# Design review of an antibody Fv against a Pseudomonas DUF2591 protein

A methionine at the very beginning of the target chain marked this site, offering a binder both a flexible nonpolar side chain and an accessible backbone. The target was a DUF2591 domain-containing protein from Pseudomonas, possibly a single domain of it, and the binder was an antibody Fv. Every structure and outcome described here came from a model's prediction rather than from an experiment.

Target sequence: MNDCELLDLAAKAAGIDLEENRHCPSGGIWIVDKKSGLDVIWSPLTNDGDAMRLATSLQLSILWFTNLQYVMVERRGFGENIGWTEDADRGGALRRAITVVAAQIGTTFP

Starting design: VH: QVQLVQSGAEVKKPGASVKVSCKAFGYNVLALAIHWVRQAPGQGLEWVGWIKPLTGDTNYAQKFQGRVTMTRDTSISTAYMELSRLRSDDTAVYYCARDERRLQSLDIWGQGTMVTVSS VL: DIQMTQSPSSVSASVGDRVTIACRASESIYNYLNWYQQRPGKAPQLLIYAASNLHSGVPSRFSGSGSGTDFTLTINSLQPEDFATYYCQQYKSKEWTFGGGTKLEIK

Residues were numbered sequentially along each chain, without an antibody numbering scheme. In the starting design, heavy-chain CDR-H2 lay against target Met1 and the helix bearing Val100, Ala103 and Gln104. CDR-H3 covered the target strands carrying Tyr70, Met72, Glu74 and Glu80, while light-chain CDR-L1 met target Asn67 and Leu68. Each variant was made from, and compared with, the best design so far, called the template.

## 1. Heavy-chain Q104I

Heavy-chain Q104I was predicted to be severely damaging. In the template, this CDR-H3 glutamine rested against target Tyr70 and formed a hydrogen bond with it. An isoleucine side chain cannot make that bond, a loss the starting interface may have been unable to absorb. The variant had no reliable pose in which to check this, and it was dropped.

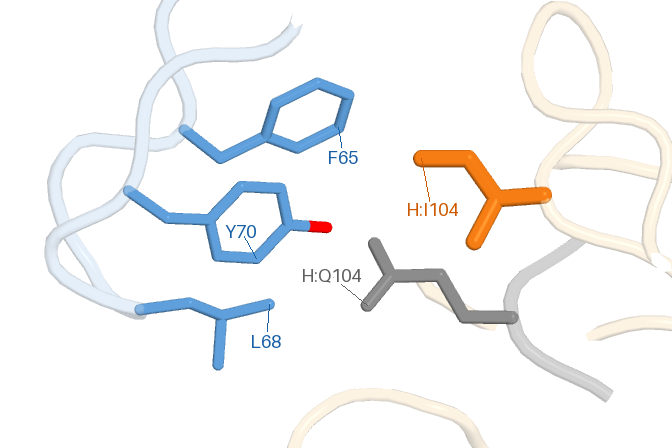
Heavy-chain Q104I is shown with the old side chain in gray, the new one in orange, and target Phe65, Leu68 and Tyr70 in blue. Each close-up shows one of several predicted models, with close polar atoms joined by dashes; only those that persist from model to model count as bonds in the text.

## 2. Heavy-chain R102L + light-chain Y91L

The pair heavy-chain R102L + light-chain Y91L was far inferior by the score. Heavy-chain Arg102, in CDR-H3, had lain against target Met72 and formed a salt bridge with Glu74, whereas light-chain Tyr91, in CDR-L3, only grazed target Leu68. Losing the charge pair seemed the likelier cause, but the mutations were not separated and the complex could not be placed with confidence.

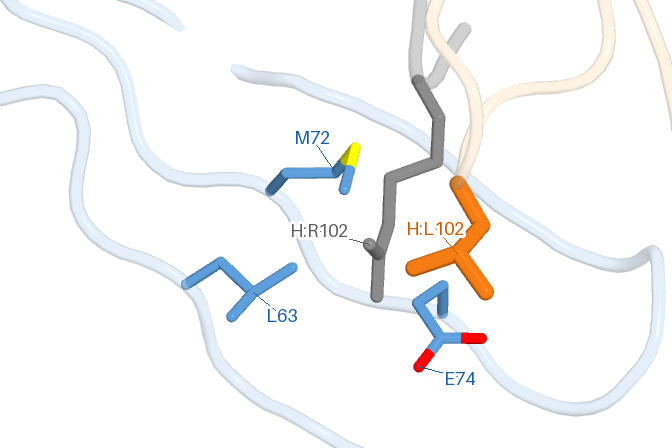
Heavy-chain R102L is shown beside target Leu63, Met72 and Glu74.

## 3. Heavy-chain N28T

By the model, heavy-chain N28T made the Fv much less likely to bind. The CDR-H1 asparagine had made only glancing contact with target Gly77 and Phe78, and the threonine variant gave no dependable pose. So little contact did not explain so large a fall.

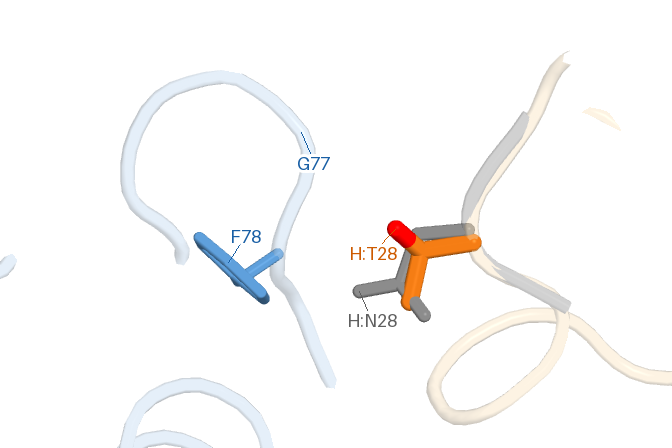
Heavy-chain N28T is laid onto the template's pose near target Gly77 and Phe78.

## 4. Heavy-chain Q104M + light-chain Y30S

Together, heavy-chain Q104M + light-chain Y30S were predicted to be highly damaging. Methionine kept roughly the glutamine's length but lacked the amide that bonded to target Tyr70. In CDR-L1, serine removed a ring that had leaned on target Asn67. With no trustworthy pose for the variant, either loss or both could have been responsible.

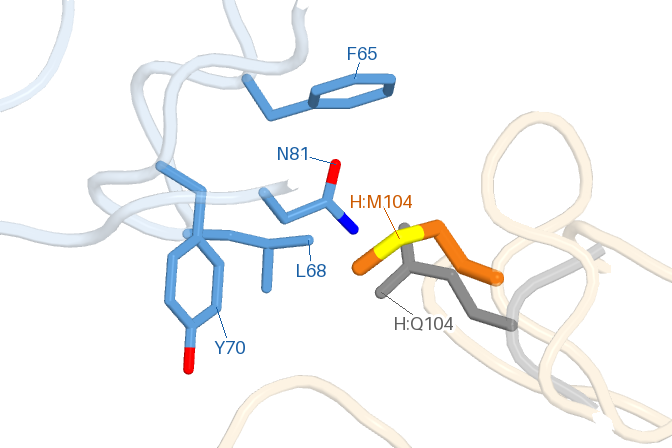
Heavy-chain Q104M appears with target Phe65, Leu68, Tyr70 and Asn81.

## 5. Heavy-chain K52H + R101W

Heavy-chain K52H + R101W was greatly inferior by the score, leaving the starting design as the template. Heavy-chain Lys52, in CDR-H2, had formed a salt bridge with target Glu80 and a hydrogen bond to the Asn81 backbone. Heavy-chain Arg101, in CDR-H3, had stretched across target Met72 and Gly79 through Asn81, pairing with Glu74 and bonding to the Phe78 backbone. Rigid, largely uncharged rings probably suited this acidic surface poorly, although the variant's placement was uncertain and neither mutation was tested alone.

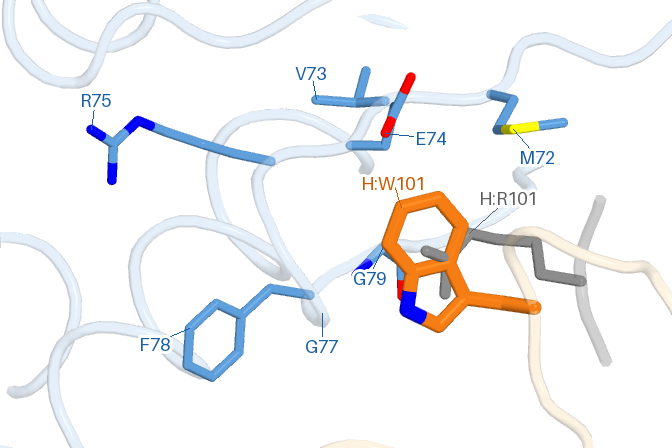
Heavy-chain R101W is drawn among target residues including Met72, Glu74, Phe78 and Gly79.

## 6. Heavy-chain L54F

Heavy-chain L54F was predicted to be strongly advantageous, and the variant became the template. The CDR-H2 leucine had touched target Met1, Ala103 and Gln104. Phenylalanine kept those partners and also reached Val100 and Thr107, suggesting that its broad nonpolar ring filled the space between the methionine and the helix more completely. Elsewhere, heavy-chain Leu30 lost its contact with target Thr107, and heavy-chain Arg101 shifted its packing from target Asn81 to Glu74.

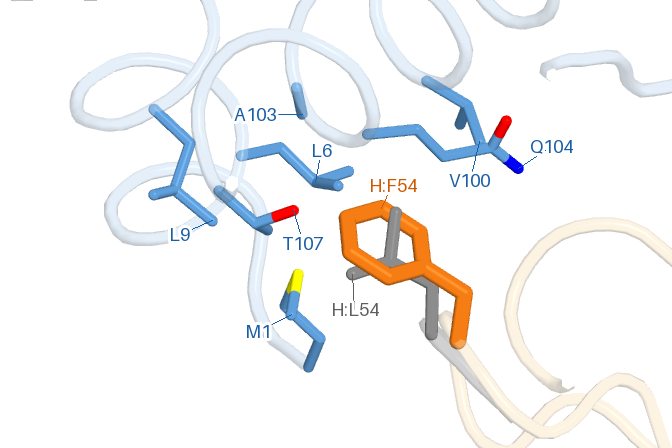
Heavy-chain L54F is shown with target Met1, Leu6, Leu9, Val100, Ala103, Gln104 and Thr107.

## 7. Heavy-chain F54N + light-chain Y30S

With heavy-chain F54N + light-chain Y30S, binding became far less likely, by the model. A small polar amide replaced the ring between target Met1 and the helix, while serine replaced the tyrosine beside target Asn67. No convincing pose emerged. Lost nonpolar packing at heavy-chain position 54 was a plausible cause, though the light-chain mutation could have contributed.

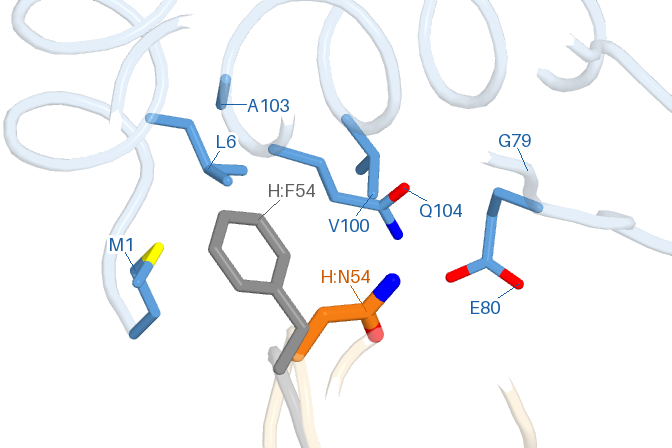
Heavy-chain F54N is overlaid on the template's pose near target Met1, Val100, Ala103 and Gln104.

## 8. Heavy-chain F54Y + light-chain K92P

The combination heavy-chain F54Y + light-chain K92P was predicted to be very damaging. Tyrosine added a hydroxyl to the ring that had sat against target Met1, Val100 and Ala103, where a polar group might be costly to bury. Light-chain Lys92 had only brushed target Asn67 and Leu68, but proline could have distorted CDR-L3. The modelled complex was too uncertain to distinguish these explanations.

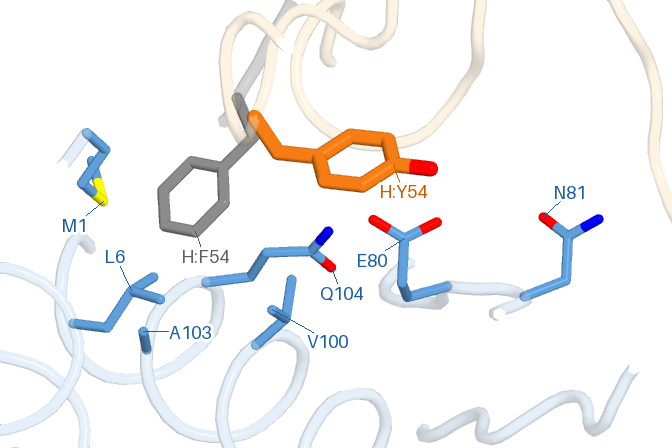
Heavy-chain F54Y is superimposed on the template's pose beside target Met1, Leu6, Val100 and Ala103.

## 9. Heavy-chain K52E + F54N

By the score, heavy-chain K52E + F54N was far inferior to the template. Glutamate put a negative charge where lysine had paired with target Glu80, and asparagine removed the ring that covered the target helix. Charge repulsion and lost packing were both reasonable inferences, but there was no credible pose to confirm either.

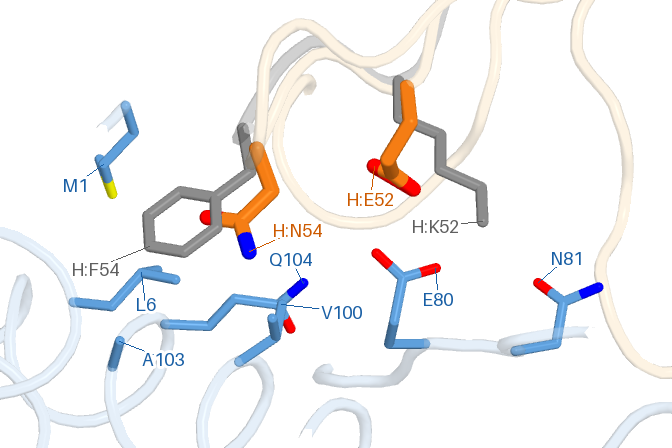
Heavy-chain K52E + F54N is laid onto the template's pose with target Met1, Glu80, Asn81 and Val100.

## 10. Heavy-chain Q104I

Made on the template carrying heavy-chain Phe54, heavy-chain Q104I was predicted to be tolerated, ranking about level, and was not carried forward. Isoleucine gave up the hydrogen bond to target Tyr70 but stayed against its ring and reached Phe65. Heavy-chain Arg101 meanwhile lost packing with target Glu74 and Glu80. The contrast with variant 1 suggested that a better-anchored CDR-H2 let the interface trade a polar contact for a nonpolar one.

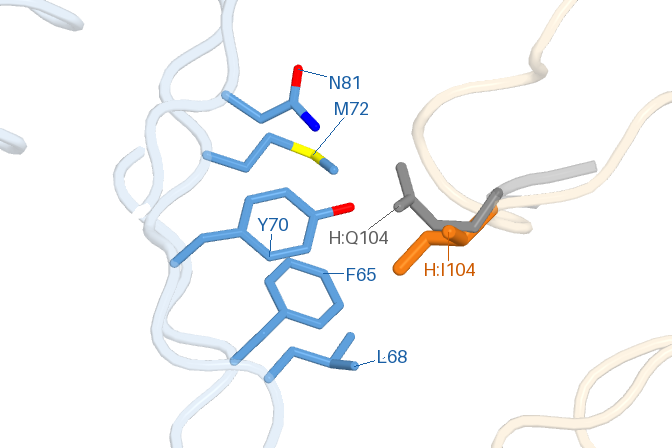
Heavy-chain Q104I is drawn with target Phe65, Leu68, Tyr70, Met72 and Asn81.

## 11. Heavy-chain F54A + R101S

The variant carrying heavy-chain F54A + R101S was much less likely to bind, by the model. Alanine left only a methyl group where the ring had spanned target Met1 and the helix. Serine had neither the arginine's reach across target Met72, Gly79 and Glu80 nor its charge for Glu74. The Fv found no well-defined position, perhaps because both patches were stripped at once.

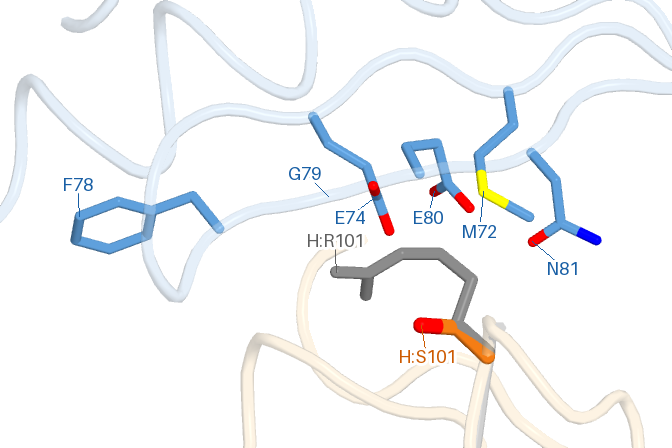
Heavy-chain R101S is overlaid on the template's pose near target Met72, Glu74, Gly79 and Glu80.

## 12. Heavy-chain T55I + light-chain Y32W

Heavy-chain T55I + light-chain Y32W was predicted to be severely damaging. In CDR-H2, isoleucine preserved threonine's backbone-to-backbone hydrogen bond with target Met1 and its contact with Val100. In CDR-L1, tryptophan met target Asn67 and Leu68 as tyrosine had. Packing was lost between light-chain Tyr30 and target Asn67 and between heavy-chain Arg101 and target Glu74, while heavy-chain Arg102 gained contact with target Met72. These modest shifts did not account for the size of the drop.

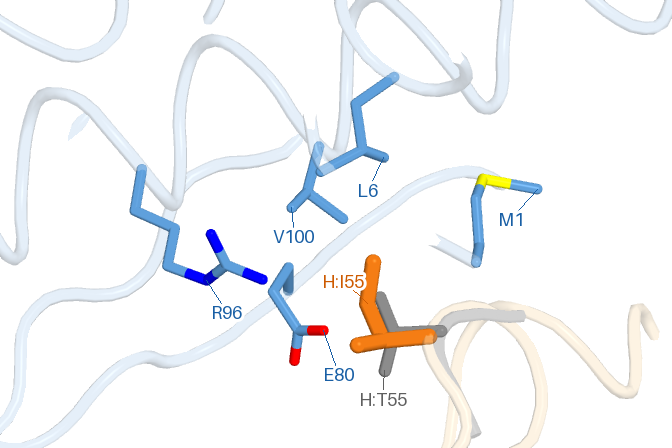
Heavy-chain T55I appears beside target Met1, Leu6, Glu80, Arg96 and Val100.

## 13. Heavy-chain N28Y + P53L

Heavy-chain N28Y + P53L was superior by the score, and both mutations entered the template. Tyrosine settled against target Gly77 and Phe78, which asparagine had scarcely reached, while neither proline nor leucine at CDR-H2 position 53 made lasting target contact. A ring lying over glycine and beside another aromatic offered a plausible explanation, but an effect of leucine on loop shape could not be excluded.

Heavy-chain Arg101 and Arg102 gained contact with target Asn81 and Met72, respectively. The improvement came even though Arg101 lost its packing and salt bridge with target Glu74, and heavy-chain Leu30 its backbone hydrogen bond to target Gln104.

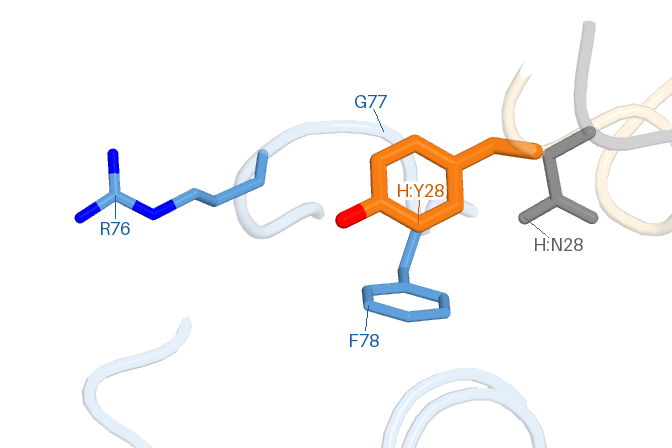
Heavy-chain N28Y is shown next to target Arg76, Gly77 and Phe78.

## 14. Heavy-chain F54L

The reversion heavy-chain F54L left the design less likely to bind, by the model, so phenylalanine stayed. Leucine still touched target Met1, Ala103, Gln104 and Thr107 but fell short of Val100. New contacts from heavy-chain Tyr28 to target Thr108 and from heavy-chain Ala31 to target Gln104 apparently did not compensate. As in variant 6, the larger ring seemed the better fit.

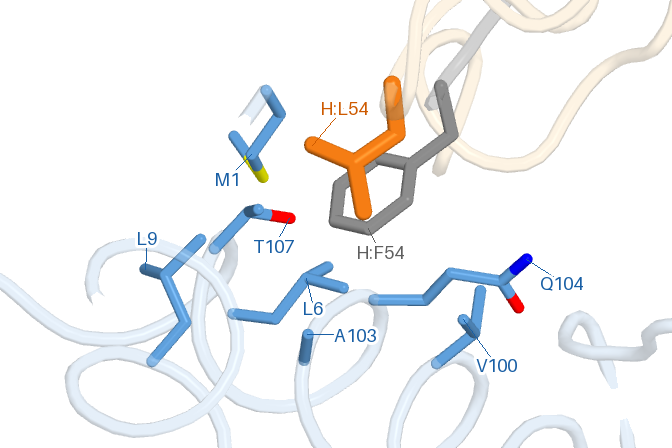
Heavy-chain F54L is drawn with target Met1, Val100, Ala103, Gln104 and Thr107.

## 15. Heavy-chain D99L + light-chain Y30D

The pair heavy-chain D99L + light-chain Y30D was predicted to be advantageous and was carried forward. In CDR-H3, aspartate had made no persistent target contact, and leucine only skimmed target Asn81. Light-chain Tyr30 no longer engaged the target consistently in this template, and neither did its replacement. Direct contacts therefore left the gain unexplained, and neither mutation could be credited alone.

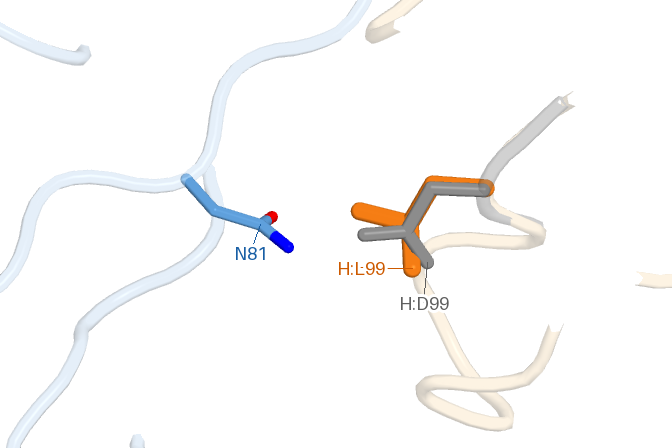
Heavy-chain D99L is shown near target Asn81.

## 16. Heavy-chain F54L + light-chain Y32F

Heavy-chain F54L + light-chain Y32F was inferior by the score and was not kept. Leucine lost the ring's contacts with target Val100 and Thr107, whereas light-chain Phe32 retained tyrosine's contacts with target Asn67 and Leu68. Heavy-chain Tyr28 exchanged target Gly77 for Thr108, heavy-chain Ala31 reached target Gln104, and heavy-chain Arg101 formed a hydrogen bond to the target Gly79 backbone. Variant 14 suggested that the leucine could explain the decline, leaving the effect of the missing hydroxyl unresolved.

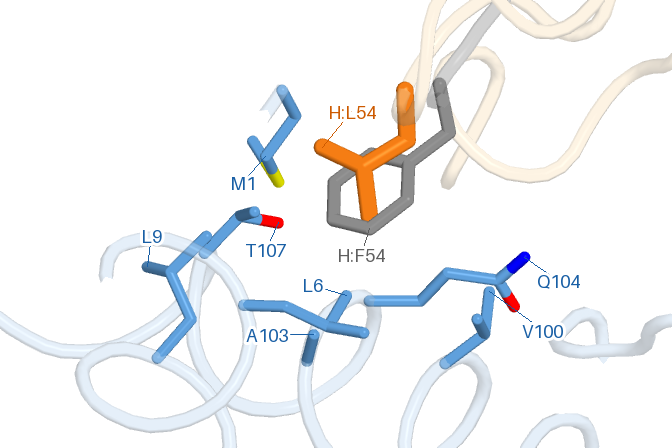
Heavy-chain F54L appears among target Met1, Leu6, Leu9, Val100, Ala103, Gln104 and Thr107.

## The final design

Variant 15 was the best overall, far superior to the starting design by the score and with a confidently predicted interface. It carried heavy-chain N28Y + P53L + L54F + D99L and light-chain Y30D.

Final design: VH: QVQLVQSGAEVKKPGASVKVSCKAFGYYVLALAIHWVRQAPGQGLEWVGWIKLFTGDTNYAQKFQGRVTMTRDTSISTAYMELSRLRSDDTAVYYCARLERRLQSLDIWGQGTMVTVSS VL: DIQMTQSPSSVSASVGDRVTIACRASESIDNYLNWYQQRPGKAPQLLIYAASNLHSGVPSRFSGSGSGTDFTLTINSLQPEDFATYYCQQYKSKEWTFGGGTKLEIK

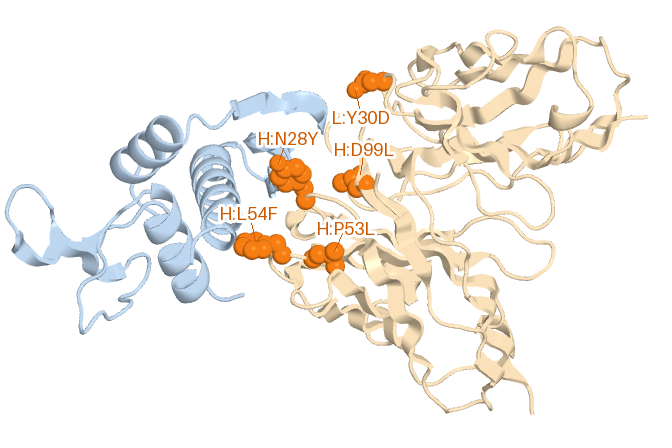
The whole final complex is shown with the target in pale blue, the binder in pale orange, and the side chains that differ from the start as orange spheres.

## What the predictions favored

The clearest preference was for phenylalanine at heavy-chain position 54, spanning target Met1 and the helix from Val100 to Thr107. It outranked leucine in single mutations made in both directions. Beside it, heavy-chain Thr55 held the backbone of target Met1. Tyrosine at heavy-chain position 28, against target Gly77 and Phe78, was also favored, though it was tested only together with heavy-chain Leu53.

On the acidic strands, the predictions favored keeping long, positively charged side chains. Heavy-chain Lys52 paired with target Glu80, heavy-chain Arg102 paired with target Glu74, and heavy-chain Arg101 lay along target Gly79 through Asn81. All their replacements fared badly, but always alongside another mutation. At heavy-chain position 104, glutamine was the safer partner for target Tyr70, with isoleucine tolerated only once heavy-chain Phe54 was present. Light-chain Tyr32 and Tyr91 supplied aromatic cover for target Leu68.

The predictions argued against threonine at heavy-chain position 28. On the weaker evidence of paired mutations, they also argued against small or polar residues at heavy-chain position 54, against removing or reversing the positive charges facing the strands, and against enlarging heavy-chain Thr55 and light-chain Tyr32 together.